# Side-chain requirements for a minibinder against an mRNA interferase

The target is an mRNA interferase, modelled with this sequence: MAAKYAPERGDIVWLTFDPQAGHEQAGRRPALVLSPKAYNAKTSLALICPITSQTKGYPFEVALPNGHVNGVILADQVRNLDWTARRAEKISSVSDEVLSEVLAKLSALM

The starting design is a 72-residue minibinder: DKDKEKQKAEDMKQYEEFAAEFGALMRKHERIGRRLARKPGSKEEQALYRQDLPVYDDIKEALEAMKAALEQ

Co-folded model of the target and the binder:
């Protein structure tokens, strides 16, 4: 039986940020996955950083290269979220360089 | 049977790598907290430490969930 999709470390995914089902204005927002697929698949959880187009120039913003999702990754806003309940859908993946920069900024924060 | 054993070994490796990386971040944060408890730094240092607590809490929850999942 073929494995069903689960987010992989480095994936950019759409997530629904509406914890109550049925909201008409459910917000789909992009996020970067930090946790490994084995964790994500087993637990239905994923550590993520949200992505926003509203760039403020803060030190913890990591710029995304032009592509399917434009904006910045917010390395200071890590969340542990239920990706199955939020109907995760893969958009793309970041380079190892982008992922390393996010992890470096997270390390500087802590 | 062999596929399940291989998958379990790969999962364990991913968990170990994740736990080592993010565990180091957690231990760094905890060490700073213990130092600030002994000798408070500036108000700015204390505010930054407290600002990071939600990130620390979420990472801790993820590592604990991972450990629990491996024991099931």
């Amino acid at each position: 039986m073929a494995a069903k999709y689960a987010p992989e470390r480095g994936d950019i995914v759409w997530l629904t940020f509406d914890p109550q089902a049925g909201h008409e204005q459910a917000g789909r927002r992009p996020a970067l996955v930090l946790s490994p697929k084995a964790y994500n698949a087993k637990t239905s959880l994923a550590l993520i950083c949200p992505i926003t187009s509203q760039t403020k120039g803060y030190p913890f913003e990591v710029a995304l290269p032009n592509g399917h999702v434009n904006g910045v990754i917010l390395a200071d806003q890590v969340r542990n979220l239920d990706w199955t309940a939020r109907r995760a859908e893969k958009i793309s993946s970041v380079s190892d360089e982008v992922l390393s920069e996010v992890l470096a900024k997270l390390s500087a924060l802590m | 049977d062999k596929d399940k054993e291989k998958q379990k070994a790969e999962d364990m490796k991913q968990y170990e790598e994740f736990a080592a990386e993010f565990g180091a971040l957690m231990r760094k944060h905890e060490r700073i907290g213990r130092r600030l408890a002994r000798k408070p730094g500036s108000k700015e240092e204390q505010a930054l430490y407290r600002q990071d607590l939600p990130v620390y809490d979420d990472i801790k929850e993820a590592l604990e969930a991972m450990k629990a999942a491996l024991e099931q």

The site includes two helical stretches of the target, one around A38, Y39 and K42, the other running through L103, L106 and S107 towards the terminal M110. Strand residues L47, R79 and N80 and loop residues such as R9, P36 and V78 also contribute. The binder lays two helices across this surface.

All structures and binding changes here are computed, not measured, with each variant judged by how a predictive model scores its interface. Each round makes one substitution in the current lead, the best design so far, and is compared with it.

## The helix faces over the target's Y39, L47 and their surroundings

Round 1 makes A62→V in binder helix 2, and predicted binding is weaker. The alanine rests against the target's Y39 and L47, whereas the valine variant cannot be placed reliably on the target. A branched side chain may be too bulky where a methyl group fits, and valine is also less suited to a helix.

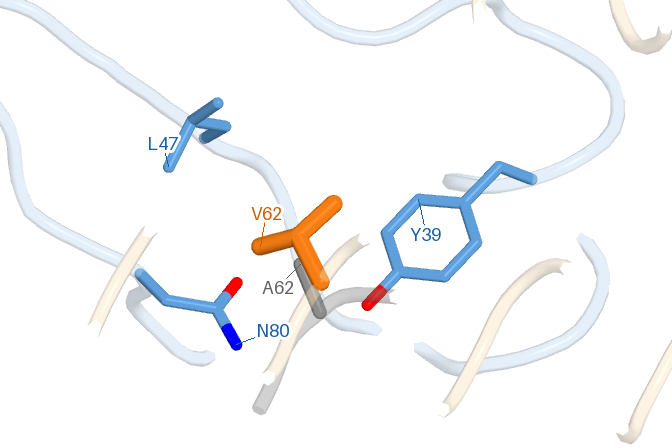
A62→V beside target Y39, L47 and N80, with the old side chain in gray, the new one in orange and target residues in blue. The close-ups each come from a single predicted structure, whose polar contacts are dashed; the text counts only contacts that most of the models share.

In round 2, I59→Y, a turn earlier on the same helix, is inferior by the score. Isoleucine touches the target's L47 and M110, both nonpolar. With tyrosine no dependable binding arrangement emerges, perhaps because the long ring and its hydroxyl fit poorly between them.

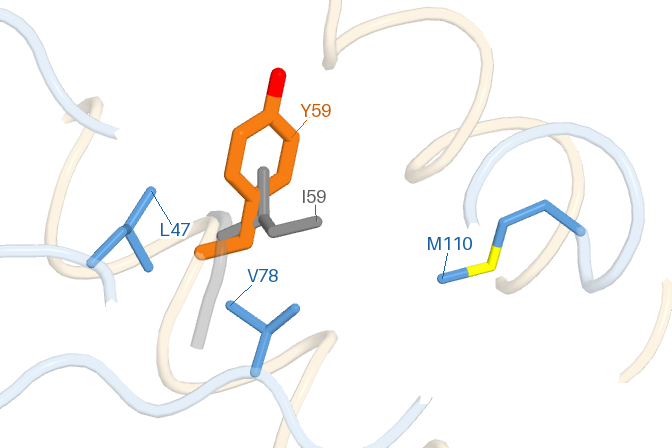
I59→Y with target L47, V78 and M110.

Round 3 turns to helix 1 with Q14→Y, and predicted affinity decreases. Glutamine lies against the target's P36 and A38 and hydrogen-bonds to the A38 backbone. The variant's placement is uncertain, but a rigid ring is unlikely to reproduce the geometry of that amide's hydrogen bond.

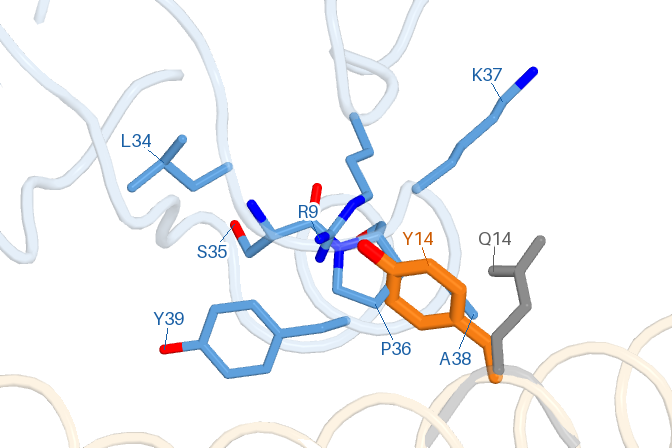
The Q14→Y variant laid onto the earlier design's pose, with target R9 and L34 through Y39.

D11→V, near the start of helix 1, is predicted to impair binding in round 4. Aspartate touches the target's A38, and the valine variant has no well-defined position on the target. That contact alone does not explain the result, although the lost negative charge could matter.

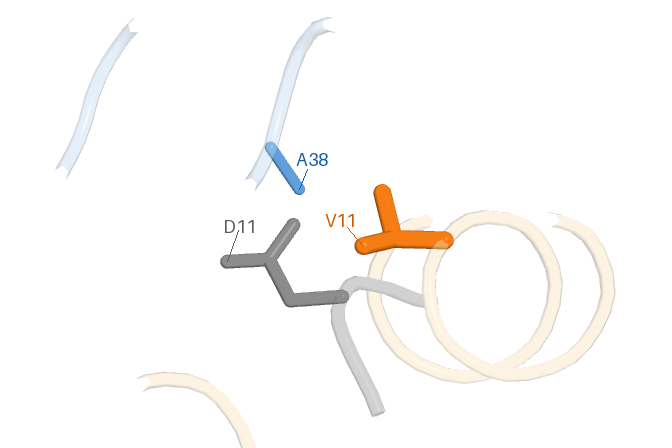
D11→V next to target A38.

With L25→R in round 5, the modelled interaction gets weaker. This helix 1 leucine nestles among the target's L106, S107 and M110. Arginine would bring a charge into largely nonpolar surroundings, a plausible reason why the variant yields no trustworthy complex.

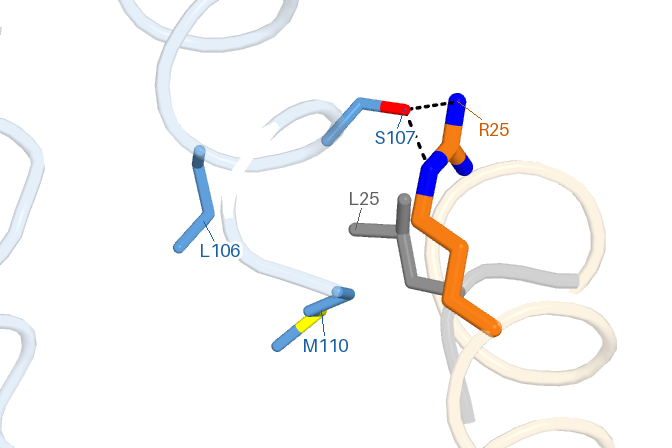
L25→R among target L106, S107 and M110.

Round 6 tests F18→V in helix 1, which proves inferior by the score. The phenyl ring spans the target's S35, P36 and L47, while the variant's docking is left unresolved. Valine retains the hydrophobic character but probably lacks the reach to cover both loop and strand.

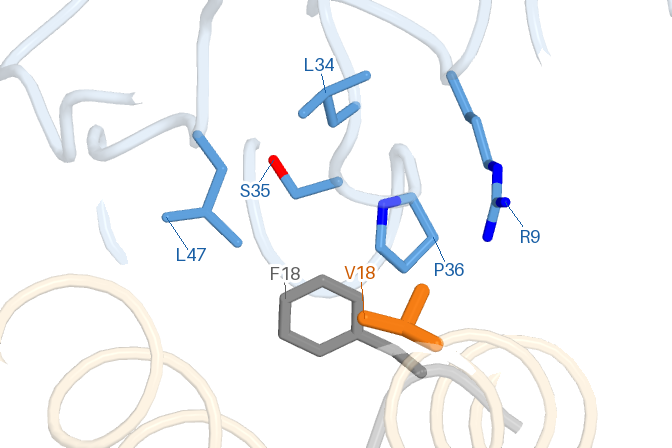
F18→V with target R9, L34, S35, P36 and L47.

Round 7 revisits helix 2 with A62→D, and predicted affinity decreases. No reliable arrangement replaces the alanine's contact with the target's Y39 and L47. Since valine and aspartate both fare worse, limited room is the simplest shared explanation, with burial of a charge a possible further cost here.

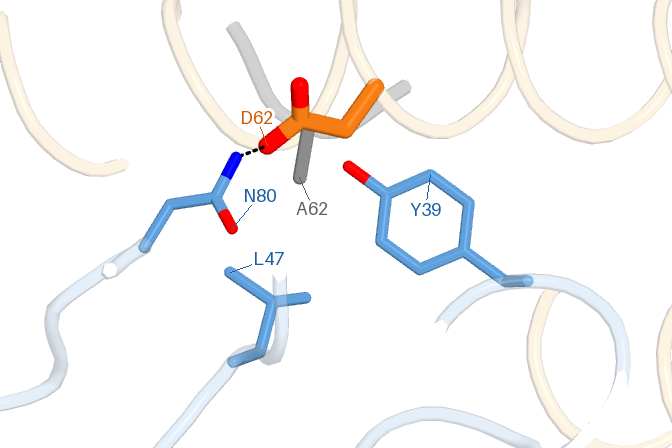
A62→D beside target Y39, L47 and N80.

In round 8, E21→L on helix 1 makes predicted binding weaker. Glutamate forms a salt bridge with the target's R9, which leucine cannot do, and the variant is not positioned with any certainty. The charge pair may help to hold the helix in register. The starting design remains the current lead.

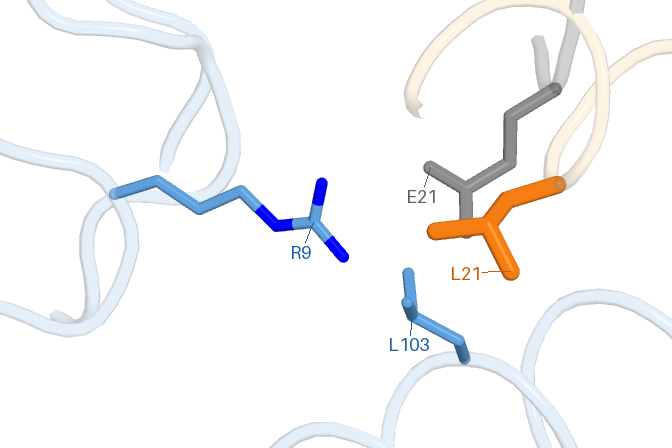
E21→L with target R9 and L103.

Round 9 introduces M66→F late in helix 2, and predicted binding is much stronger. Methionine touches only the target's Y39, whereas phenylalanine also reaches P36 and A38. A broad, rigid ring appears to cover the start of this target helix better than a flexible chain does. The variant becomes the current lead, and F66 is carried forward.

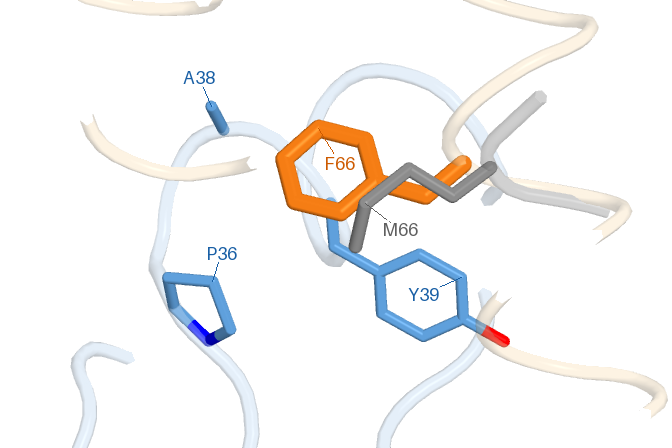
M66→F against target P36, A38 and Y39.

## The target's C-terminus, K42 and the segment around V78

K28→Q in helix 1, tested in round 10, leaves predicted affinity essentially unchanged. Lysine hydrogen-bonds to the backbone of the target's S107 and lies against M110. Glutamine does both and adds a hydrogen bond to the M110 backbone, while binder F22 loses contact with target L34. These changes may offset each other, and the positive charge seems dispensable. The current lead keeps K28.

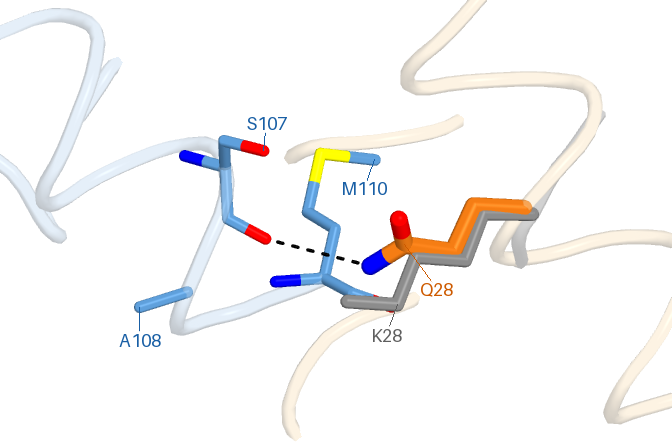
K28→Q near target S107, A108 and M110.

Round 11 makes D11→Y, and the modelled interaction gets weaker. In the current lead, this helix 1 aspartate touches the target's A38 and K42 and now forms a salt bridge with the lysine. Tyrosine keeps both neighbours but loses the charge pair. Elsewhere, binder E61 gains a hydrogen bond to target N80, and binder F22 parts from target L34. Taken with the valine result, this suggests a preference for an acidic side chain, and D11 stays.

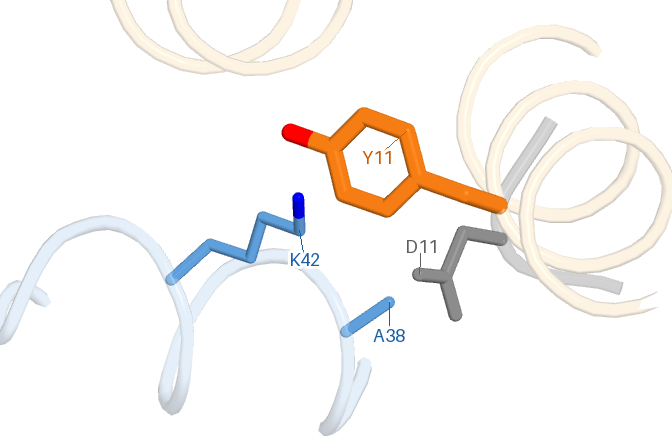
D11→Y with target A38 and K42.

In round 12, V55→A in the middle of helix 2 is predicted to impair binding. Valine sits against the target's V78 and M110, whereas alanine only grazes D76 and V78. Binder F22 also loses the contact it makes with target L47 in the current lead. The smaller side chain probably leaves a gap in the nonpolar centre of the interface, and valine is retained.

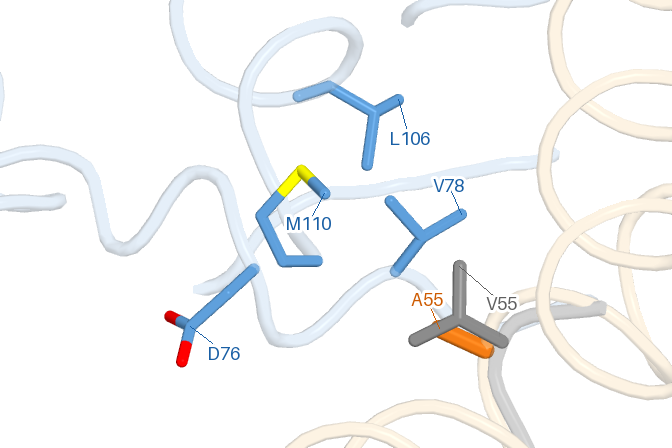
V55→A with target D76, V78, L106 and M110.

Round 13 places I32→R late in helix 1, and predicted affinity increases. Isoleucine scarcely reaches the target's M110. Arginine lies against it and hydrogen-bonds to the backbone of both L109 and M110. The end of a helix exposes carbonyl oxygens, which plausibly suit a long, positively charged hydrogen-bond donor. R32 joins F66 in the current lead.

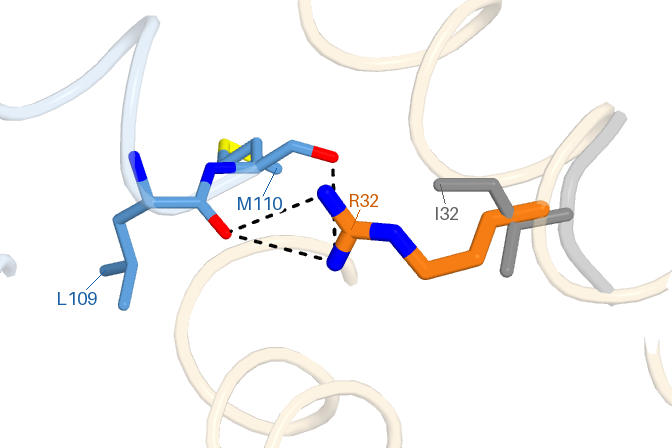
I32→R at target L109 and M110.

After D58→L on helix 2 in round 14, predicted binding is much weaker. Aspartate contacts the target's R79 and N80 and hydrogen-bonds to the N80 backbone. Leucine touches these residues as well as L47 and V78, but cannot make the bond. In addition, binder F22 loses target L47, and binder V55 loses target V78. The added nonpolar contact apparently cannot make up for a lost polar anchor and disturbed packing nearby, so D58 remains.

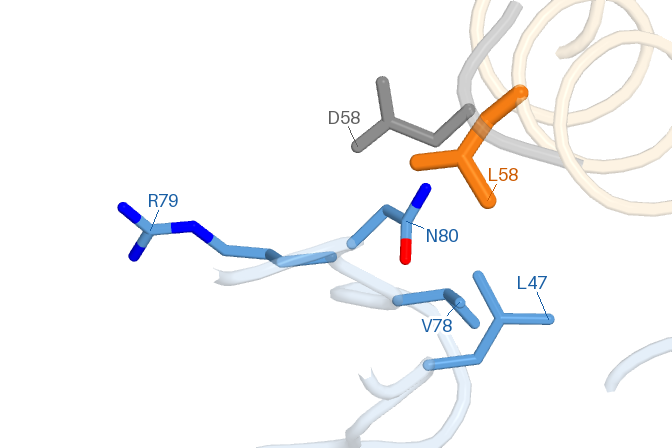
D58→L with target L47, V78, R79 and N80.

Round 15 brings D52→A, also on helix 2, and the variant is superior by the score. Aspartate touches the target's L109, while alanine touches both L109 and M110. Removing a charge beside these nonpolar residues may let the helices settle differently. Binder H29 gains a backbone-to-backbone hydrogen bond with target M110, binder L48 meets target F60, and binder Q51 hydrogen-bonds to target D76. In exchange, binder R32 and I59 give up their contacts with target M110. A52 is carried forward.

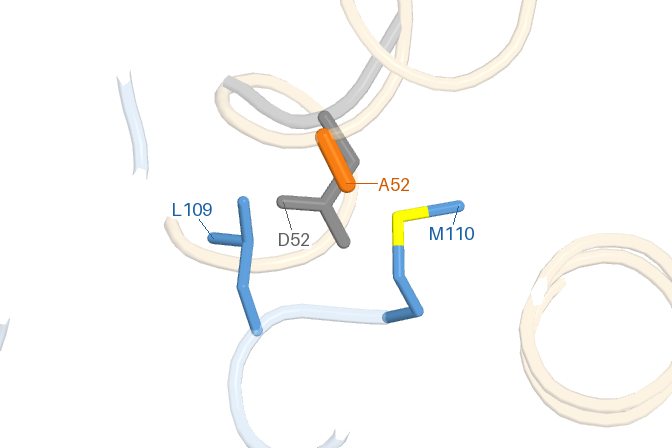
D52→A beside target L109 and M110.

## The end of binder helix 2

In round 16, L70→R is inferior by the score. Leucine rests on the target's K42 in the current lead, but arginine finds no lasting partner on the target. Binder D11 loses its packing and salt bridge with that lysine, and binder F66 loses target P36, although binder E61 gains a hydrogen bond to target N80. A positive charge near the lysine may displace it, and the substitution is dropped.

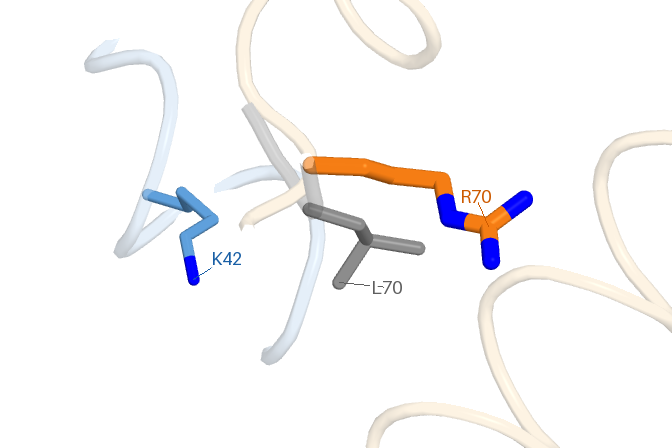
L70→R near target K42.

Round 17 tries A65→W, with no appreciable change in predicted binding. Alanine only brushes the target's Y39 and T43, and tryptophan is similarly marginal against those residues and L45. The hydrogen bond from binder E61 to target N80 appears again without evident benefit. This position seems to lie at the rim, where bulk is tolerated but adds little, and A65 is kept.

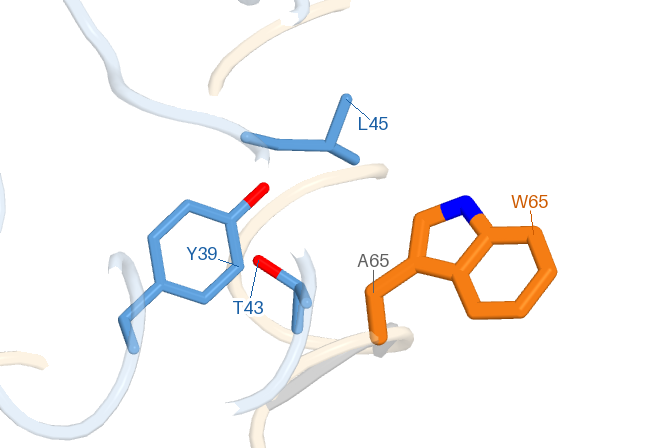
A65→W with target Y39, T43 and L45.

## The interface as a whole

The best design of the series combines I32→R, D52→A and M66→F, and its predicted binding is much stronger than that of the starting design. Its interface is modelled with confidence.

Its sequence is: DKDKEKQKAEDMKQYEEFAAEFGALMRKHERRGRRLARKPGSKEEQALYRQALPVYDDIKEALEAFKAALEQ

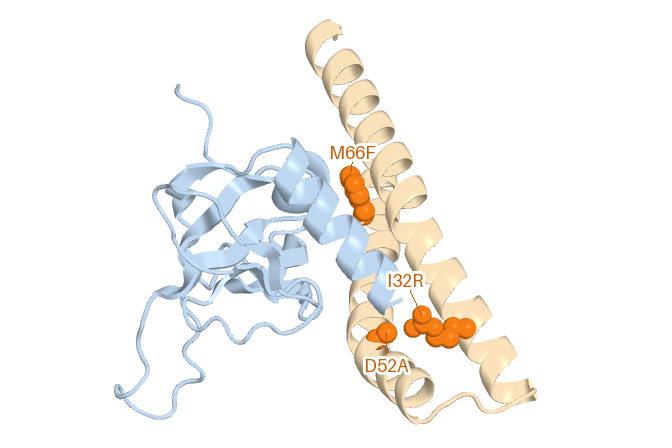
The final complex, with the target in pale blue, the binder in pale orange and the side chains that differ from the start as orange spheres.

The predictions favor a nonpolar centre with closely matched side-chain sizes. Binder positions 18 and 66 suit phenylalanine around the target's P36, while leucine at 25 and valine at 55 meet the target's M110. Binder position 59 does better with isoleucine than tyrosine, although it is not among the final contacts. Alanine is preferred at binder position 62, against target Y39 and L47, and at position 52, beside the target's last residues.

Around this centre, the predictions favor polar side chains with specific partners. Binder D11 and E21 pair with the target's K42 and R9, respectively, and binder L70 rests on the same lysine. Binder Q14, D58, K28 and R32 hydrogen-bond to the target backbone at A38, N80, S107 and L109, in that order, with glutamine serving about as well as lysine at 28.

The changes to avoid in the binder, by these predictions, are arginine at 25 or 70, aspartate at 52, added bulk at 62, smaller side chains at 18 or 55, and hydrophobic or aromatic replacements for the polar residues at 11, 14, 21 and especially 58.